# Designing a minibinder against a bacterial cytoskeletal protein

The target was a polymer-forming cytoskeletal protein from bacteria, possibly a single domain of it. The site centered on two of its β-strands, K104 to D109 and K115 to D119, and the loop between them, with R88 and E90 on a nearby strand.

Target sequence: MLKLGADMTEWEKRTIDTEFTTIIGKGDRFYGDIRGKGNLKVEGVVIGDIDIKGIVFIDINAVVEGDIKAKDITIAGQVKGNVNIKRRAEVFGSARLYGEIYSKFLFIDEGVKGKFNVDAGKKQTHTFAERRRAYIPDKNKR

Starting binder sequence: SLSVQVEIDEETDEILITIPKGSEIYPEEIDPNLSYDEIEELALKKLEEIRKKLKVSEPIIIYYKNKKGRAYLYIIVLLV

The two are predicted to dock like this:
């Protein structure tokens, strides 16, 4: 992990002070659901749902396809799915979001693209049946 | 419950917030150098003042910093 102290952004500085219990590393592809009480950093690809009690950090080149539940989230990469956050959702300009965000506080940096819905911290029931494309290796196998 | 749609125009860097009937939006340009903790505290102070005058739902609080470095705070509430 290379750090450039003088060049670090505010969010990079916060991430360095965060103790992550789980890291999905760069180049890794994870298929399935992730649950935990600690903090999660995603640098690779996750296809499935994330239910983390602490902080989730989605790195700039990371891809998550599925729903995310956390206390706090920082998104610098790509998320396709719904994001349900108890406290603070932070979206960097590099982020690409396709879905809904549920958070009391939403911080949007310059360069963020897209259209999304924001809800006042109300939990949304989700179903896995609505995400079938994430698990199909060929679109119309016959 | 309160839900809003947020869209950011890629060409103009303008934020468009679509609010439902019965809701109110309170925009304010703020100091772009405030920390996120300071922004949250400012937002809660402003919400407290709103609640002295109106009965409102739990809020949605949106911070947006545009490409020109100007920062805006939006407090959205549903009137009850």
């Amino acid at each position: 992990m290379l750090k450039l102290g003088a060049d670090m952004t505010e969010w990079e500085k916060r991430t360095i002070d965060t103790e992550f219990t789980t890291i999905i590393g760069k180049g890794d592809r994870f298929y399935g659901d992730i649950r935990g009480k600690g903090n999660l950093k995603v640098e690779g690809v996750v296809i499935g749902d994330i239910d983390i009690k602490g902080i989730v950090f989605i790195d700039i080149n990371a891809v998550v396809e599925g729903d995310i539940k956390a206390k706090d989230i920082t998104i610098a990469g790509q998320v396709k799915g719904n994001v349900n956050i108890k406290r603070r959702a932070e979206v960097f300009g590099s982020a690409r979001l396709y879905g809904e965000i549920y958070s009391k506080f939403l911080f949007i940096d310059e360069g963020v693209k897209g259209k999304f819905n924001v809800d006042a911290g109300k939990k949304q029931t989700h179903t896995f049946a609505e995400r079938r494309r994430a698990y199909i290796p060929d679109k119309n196998k016959r | 419950s309160l839900s809003v749609q947020v869209e950011i125009d890629e060409e103009t860097d303008e934020i468009l917030i679509t609010i439902p009937k019965g809701s109110e939006i309170y925009p304010e340009e703020i100091d772009p150098n405030l920390s996120y903790d300071e922004i949250e505290e400012l937002a809660l102070k402003k919400l407290e003042e709103i609640r002295k005058k109106l009965k409102v739902s739990e809020p949605i609080i949106i911070y947006y910093k545009n490409k020109k470095g100007r920062a805006y705070l939006y407090i959205i509430v549903l009137l009850v």

Every structure and outcome here was computed, so the rankings describe predicted interface quality and have no support from experiment.

The starting binder, 80 residues long, paired its first strand with the target around F116 and V118, and its fourth strand with the target around L106 and I108. Its first helix lay over target F105 and F107 and pointed acidic side chains at R88. A script chose the edits, applying each set to the best design so far. Edits always name binder residues, and positions above 80 always belong to the target.

## The helix and the fourth strand

I15L/E40F scored below the starting design. E40 had formed a salt bridge with target R88 and rested against F105 and F107, whereas phenylalanine kept only F105. Position 15 stayed at the fringe of the interface. New links appeared near target R131 to R133, but the lost charge pair and the lost packing by binder L44 and I62 may have outweighed them.

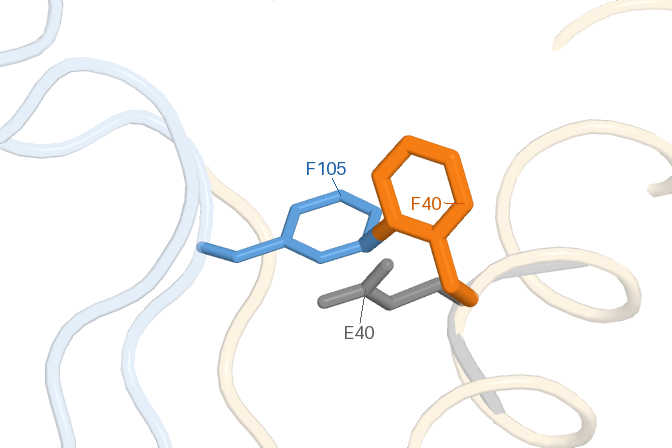
E40F beside target F105, with the old side chain gray, the new one orange and target residues blue. Throughout, dashed lines are the polar contacts of just the one model drawn; the discussion ignores those that don't recur across predictions.

Y64I ranked far lower than the starting design. Both side chains lay against target I108, so the contacts alone did not explain the drop. With the strand in this alignment, a broad ring may have covered I108 better than a compact, branched side chain.

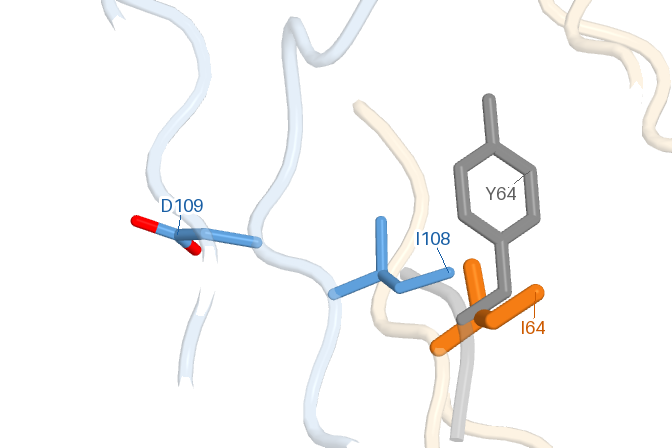
Y64I with target I108 and D109.

A43L/I61T underperformed badly in silico, and the complex could not be modelled with confidence. I61 had hydrogen-bonded through its backbone to target K104 and L106 while leaning on F105, which A43 just grazed. Threonine may have offered too little nonpolar surface, or leucine may have crowded the same spot.

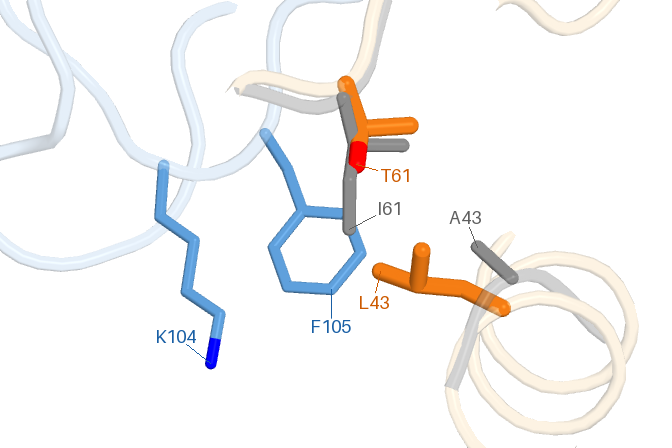
I61T and A43L, laid onto the earlier pose, with target K104 and F105.

P59E/Y63M scored above the starting design and became the best design so far. P59 had hardly reached target K104, but glutamate formed a salt bridge with it. Methionine preserved the tyrosine's backbone bonds to L106 and I108 and its packing against F107, though binder E40 lost touch with that ring. The new charge pair was a plausible source of the gain, but neither edit was tested alone.

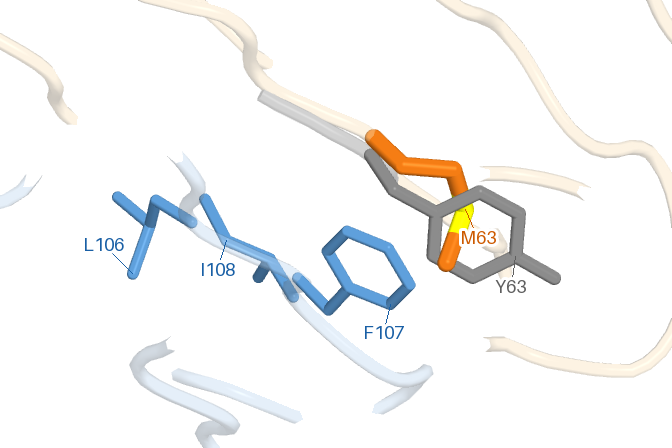
Y63M with target L106, F107 and I108.

## The first strand and outlying positions

S1A/E7I/K21E/K68R ranked lower than the best design so far. Isoleucine lay against target K115 as E7 had, but without a negative charge to complement the lysine. Position 1 remained marginal, and positions 21 and 68 had no lasting target contact before or after. The contacts singled out no cause.

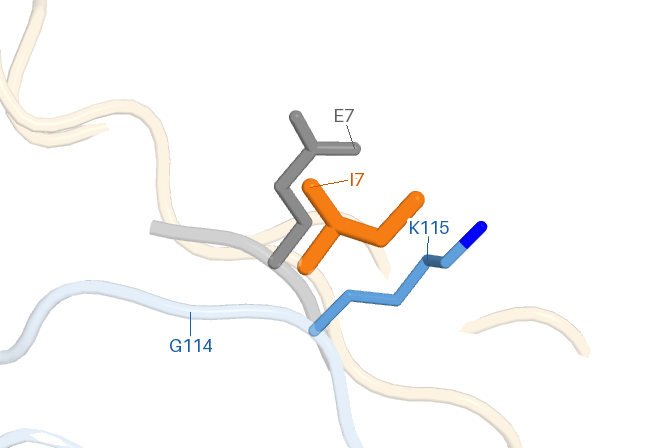
E7I with target G114 and K115.

Q5I/E10Y/E14M/E29W also underperformed in silico. I5 kept the glutamine's contact with target K115, and Y10 added G111 to the existing contact with K113. Neither M14 nor W29 engaged the target. Replacing polar residues with greasier ones, some of them beside lysines, may have cost more than the extra packing returned.

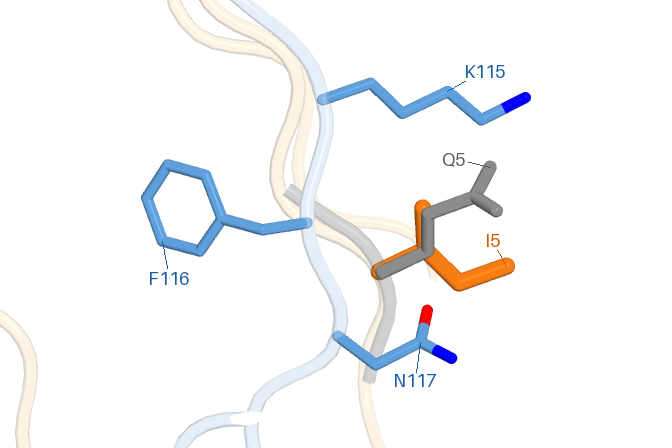
Q5I with target K115, F116 and N117.

## The helix and the region around A120

With E29L/I39N, the design scored below the best design so far. I39 had sat against the ring of target F107, which the smaller, polar asparagine only brushed. Position 29 lost a faint contact with R142, while binder Y36 gained one with target R14. Thinner nonpolar cover on F107 seemed the likelier cause.

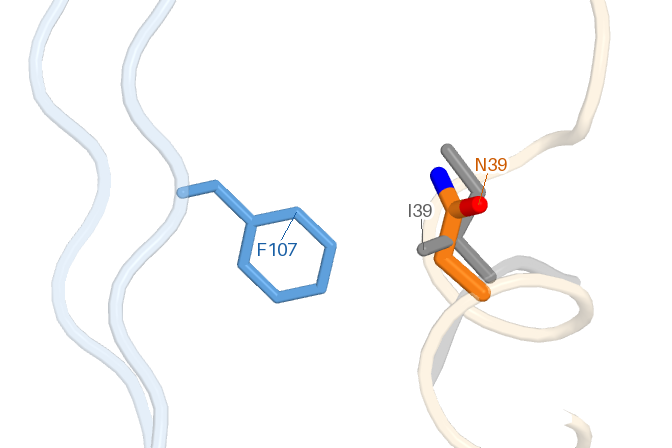
I39N with target F107.

D37N/I60Y ranked far lower and yielded no reliable model of the complex. D37 had formed salt bridges with target R87 and R88, which a neutral asparagine could not do. I60 had nestled against V118, D119 and A120, where tyrosine may have been too bulky. Either edit could have been responsible.

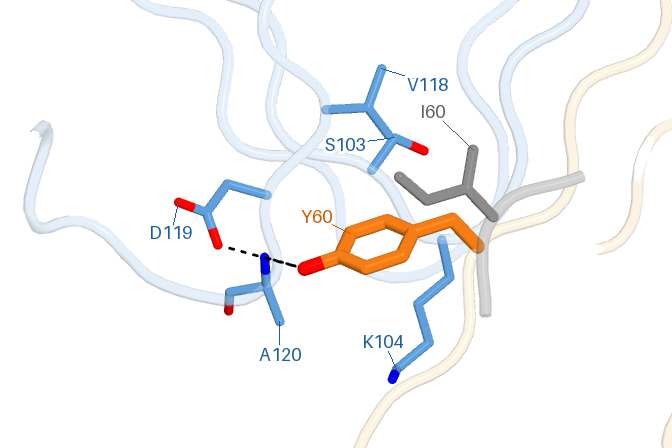
I60Y with target K104, V118, D119 and A120.

T18Y/I60N likewise scored far below the best design so far. Asparagine hydrogen-bonded to the backbone of target V118 but gave up the isoleucine's packing, and position 18 lost its light contacts with R131 to A134. Together with the previous variant, this suggested that the spot suited a medium-sized aliphatic side chain, although neither variant isolated position 60.

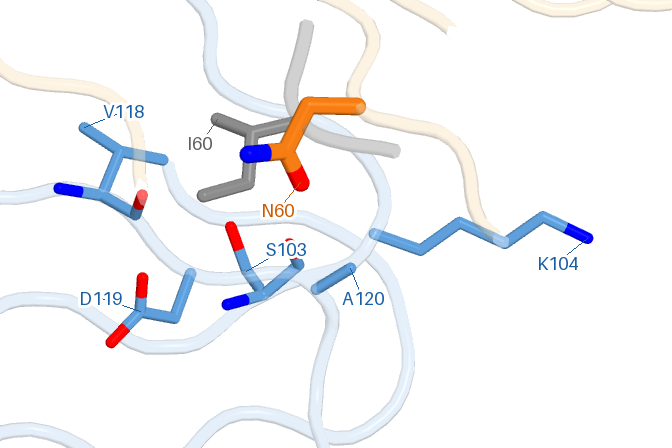
I60N with target K104, V118, D119 and A120.

E58V/Y72W underperformed in silico. Valine touched target A120 just as glutamate had, and position 72 stayed clear of the target. The contacts left this result unexplained.

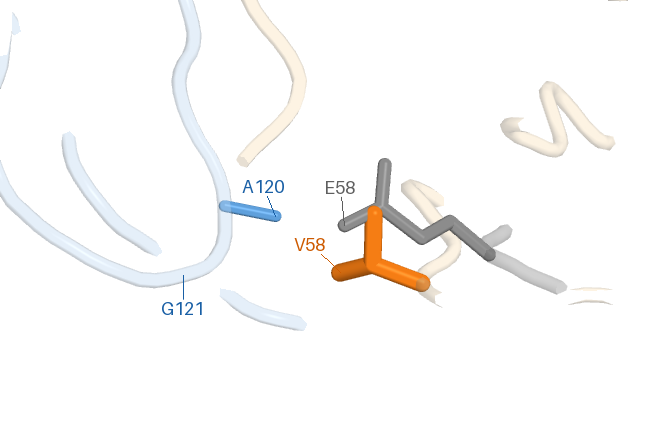
E58V with target A120 and G121.

L16I/E40S ranked lower too. Serine still touched target F105 and hydrogen-bonded to R88, but the glutamate's salt bridges with R87 and R88 were gone. Position 16 also lost weak contacts around Y135. As with E40F, removing the acid accompanied a decline, consistent with these arginines favoring a negative partner.

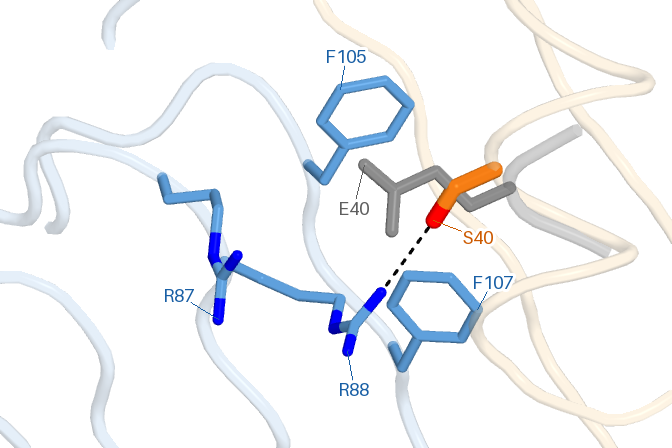
E40S with target R87, R88, F105 and F107.

## The strands around I108

I8K/E14D/I15L/I19V scored far below the best design so far. I8 had packed against target I108 and V112. Lysine kept the backbone bond to G114 and added a hydrogen bond to the V112 backbone, but lost that packing, and binder V4 lost its packing on V118. The other edited positions had little or no target contact, so putting a charge on a nonpolar patch was the most plausible cause.

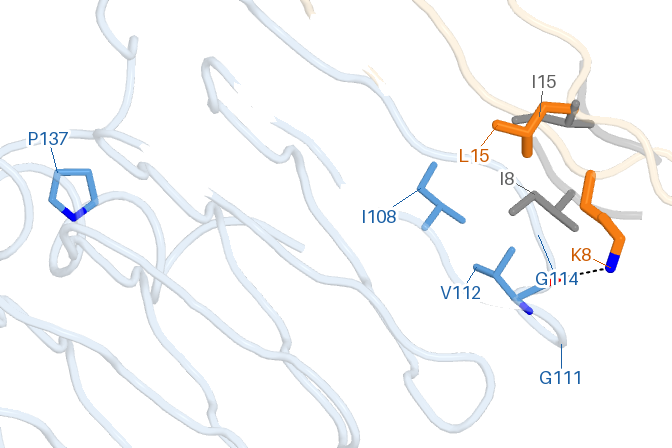
I8K and I15L with target I108, G111, V112 and G114.

Y64W ranked about level with the best design so far and was not carried forward. Tryptophan lay against target I108 as tyrosine had, and new contacts from binder I8 to K113 and E40 to F107 brought no net benefit. Set beside Y64I, this suggested that either large aromatic ring served in this alignment.

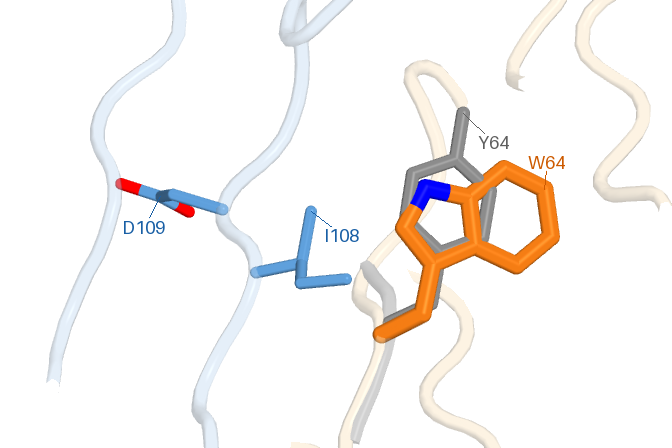
Y64W with target I108 and D109.

L2I/I25V/I39D/M63E underperformed by a wide margin in silico, with no trustworthy placement of the binder. I39 and M63 had both covered target F107, and acids there would have faced an aromatic ring, probably at a high cost in lost hydration. L2 had made a backbone bond with A120, and I25 had no regular target contact. The blame could not be divided among the edits.

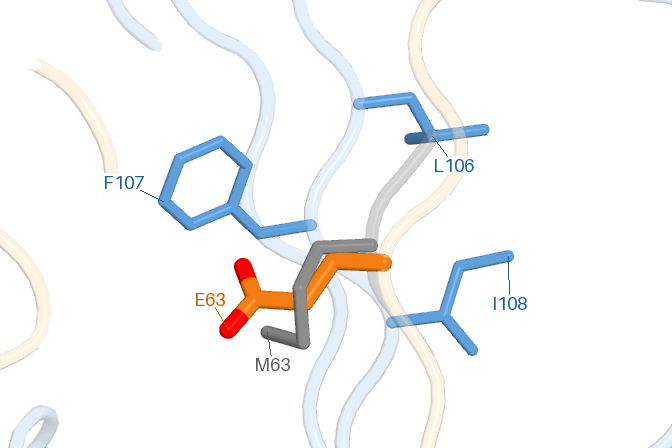
M63E, laid onto the earlier pose, with target L106, F107 and I108.

K65Y outperformed the best design so far in silico and took its place. Tyrosine retained the lysine's backbone bonds to target I108 and E110 and added packing against D109. Binder S1, L16 and T18 also gained contacts with Q124, R133 and R131, respectively. As the only edit, K65Y earned the credit, perhaps because its ring gave the end of the strand a broader surface to rest on.

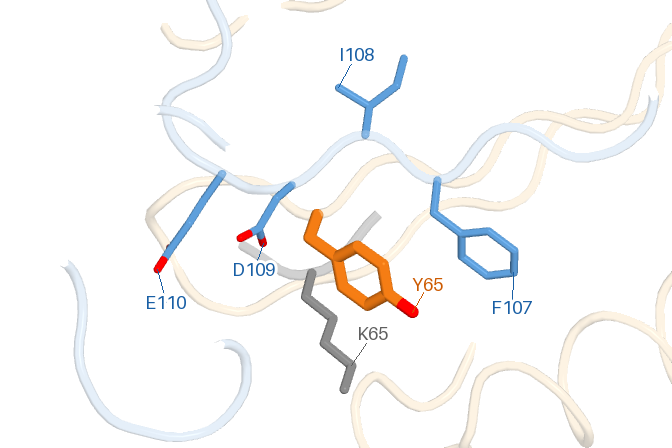
K65Y with target F107, I108, D109 and E110.

I15L/D37E/Y64I/N66R ranked higher again and was carried forward. The pose shifted, with the fourth strand slipping along the target by one residue. I64 took over the former job of M63, bonding to the backbone of target L106 and I108 and covering F107. R66, replacing an asparagine that had scarcely reached E110, took over the backbone bonds to I108 and E110 and formed a salt bridge with D109.

E37 kept the salt bridge to target R88, and L15 made no stable contact. Binder I61 moved onto V118, while E59 left K104 for A120. No single edit could be credited, but the slip offered a reason why Y64I fared so differently here: isoleucine now faced F107, and Y65 supplied the ring beside I108.

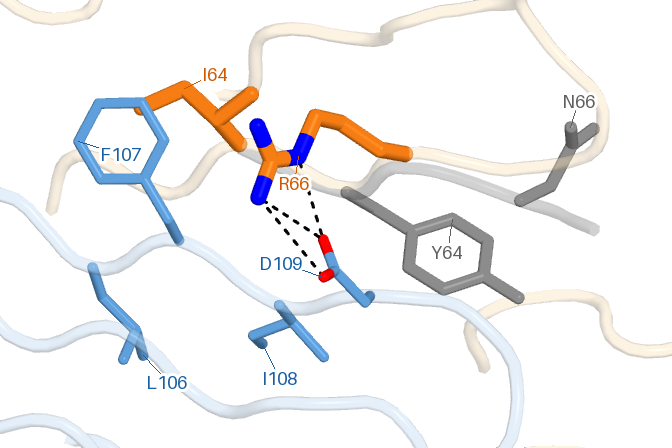
N66R and Y64I with target L106, F107, I108 and D109.

## The helix tip and the paired strands

S3T/Y36P scored far below the best design so far, and the pose moved. Y36 had spread across target R88, E90 and F107 and hydrogen-bonded to E90, whereas proline reached only R88. Threonine lost the serine's hydrogen bond to D119. Binder E40 also came away from F107, and E59 from A120. Losing the tyrosine's reach probably mattered, though S3T may have contributed.

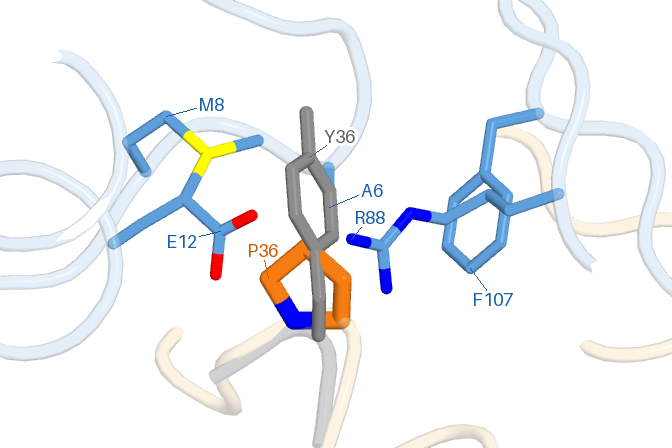
Y36P with target R88, F107 and nearby A6, M8 and E12.

M63Y/R66N, which restored two starting residues, ranked far lower. The fourth strand slid back: position 63 left its packing against target L106 and V118 and resumed backbone bonding to L106 and I108, beside F107. N66 lost the arginine's backbone bonds and its salt bridge with D109, and binder I61 left V118. Despite new hydrogen bonds along the first strand, the result suggested that M63, R66 or both supported the slipped alignment.

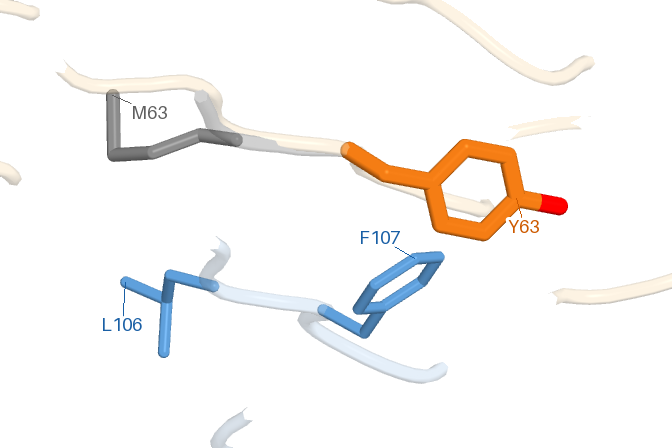
M63Y with target L106 and F107.

V4P/E59Q underperformed heavily in silico. Proline still packed against target V118 and kept a backbone bond to it, and glutamine still touched A120. The pose shifted, however, and the neighboring hydrogen bonds from binder L2 to A120 and S3 to D119 disappeared. Proline has a constrained backbone and no amide hydrogen, so it may have distorted the start of the strand. The part played by E59Q remained unclear.

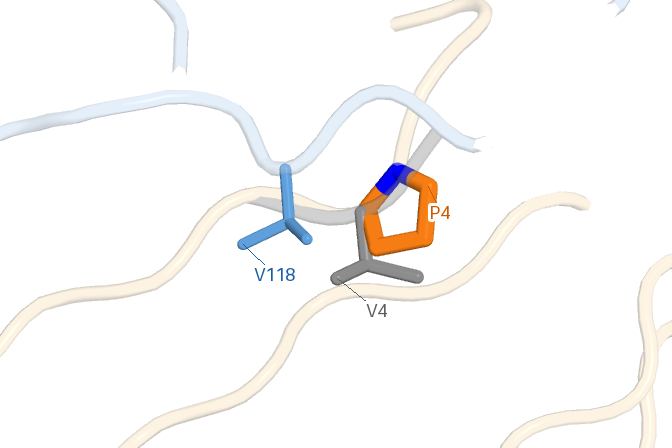
V4P with target V118.

## The whole interface

The best design overall carried I15L/D37E/P59E/Y63M/Y64I/K65Y/N66R. It ranked far higher than the starting design, and its interface was predicted with confidence.

Final binder sequence: SLSVQVEIDEETDELLITIPKGSEIYPEEIDPNLSYEEIEELALKKLEEIRKKLKVSEEIIIMIYRKKGRAYLYIIVLLV

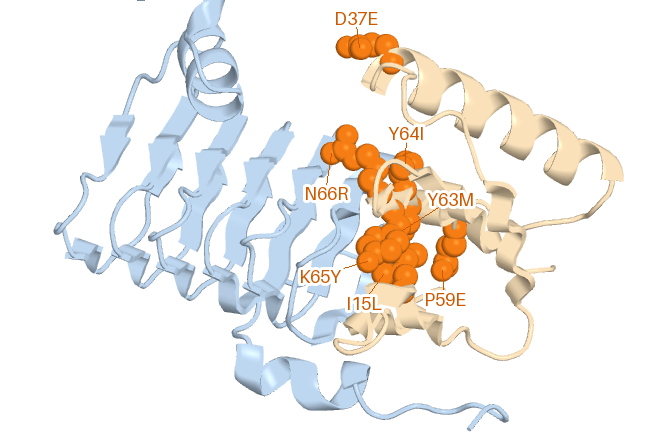
The final complex, with the target pale blue, the binder pale orange and side chains that differ from the start shown as orange spheres.

The predictions favored a binder that paired backbones with both target strands: V4 and V6 with target V118 and F116, and I62, I64 and R66 with the stretch from L106 to E110. They also favored nonpolar cover, from I39, L44, I62 and I64 over target F105 and F107, from I61 and M63 against V118, and from I8 against V112. An aromatic ring suited the place beside target I108, finally filled by Y65.

Around this core, the models preferred acids at binder 37 and 40 facing target R88, tyrosine at 36 reaching E90, and arginine at 66 facing D109. They disfavored variants that put polar or charged residues on the nonpolar patches, removed the acids near R88, or introduced proline at 4 or 36. Most of these preferences were inferred from combined edits, and along the fourth strand the favored side chain depended on which target residue it ended up facing.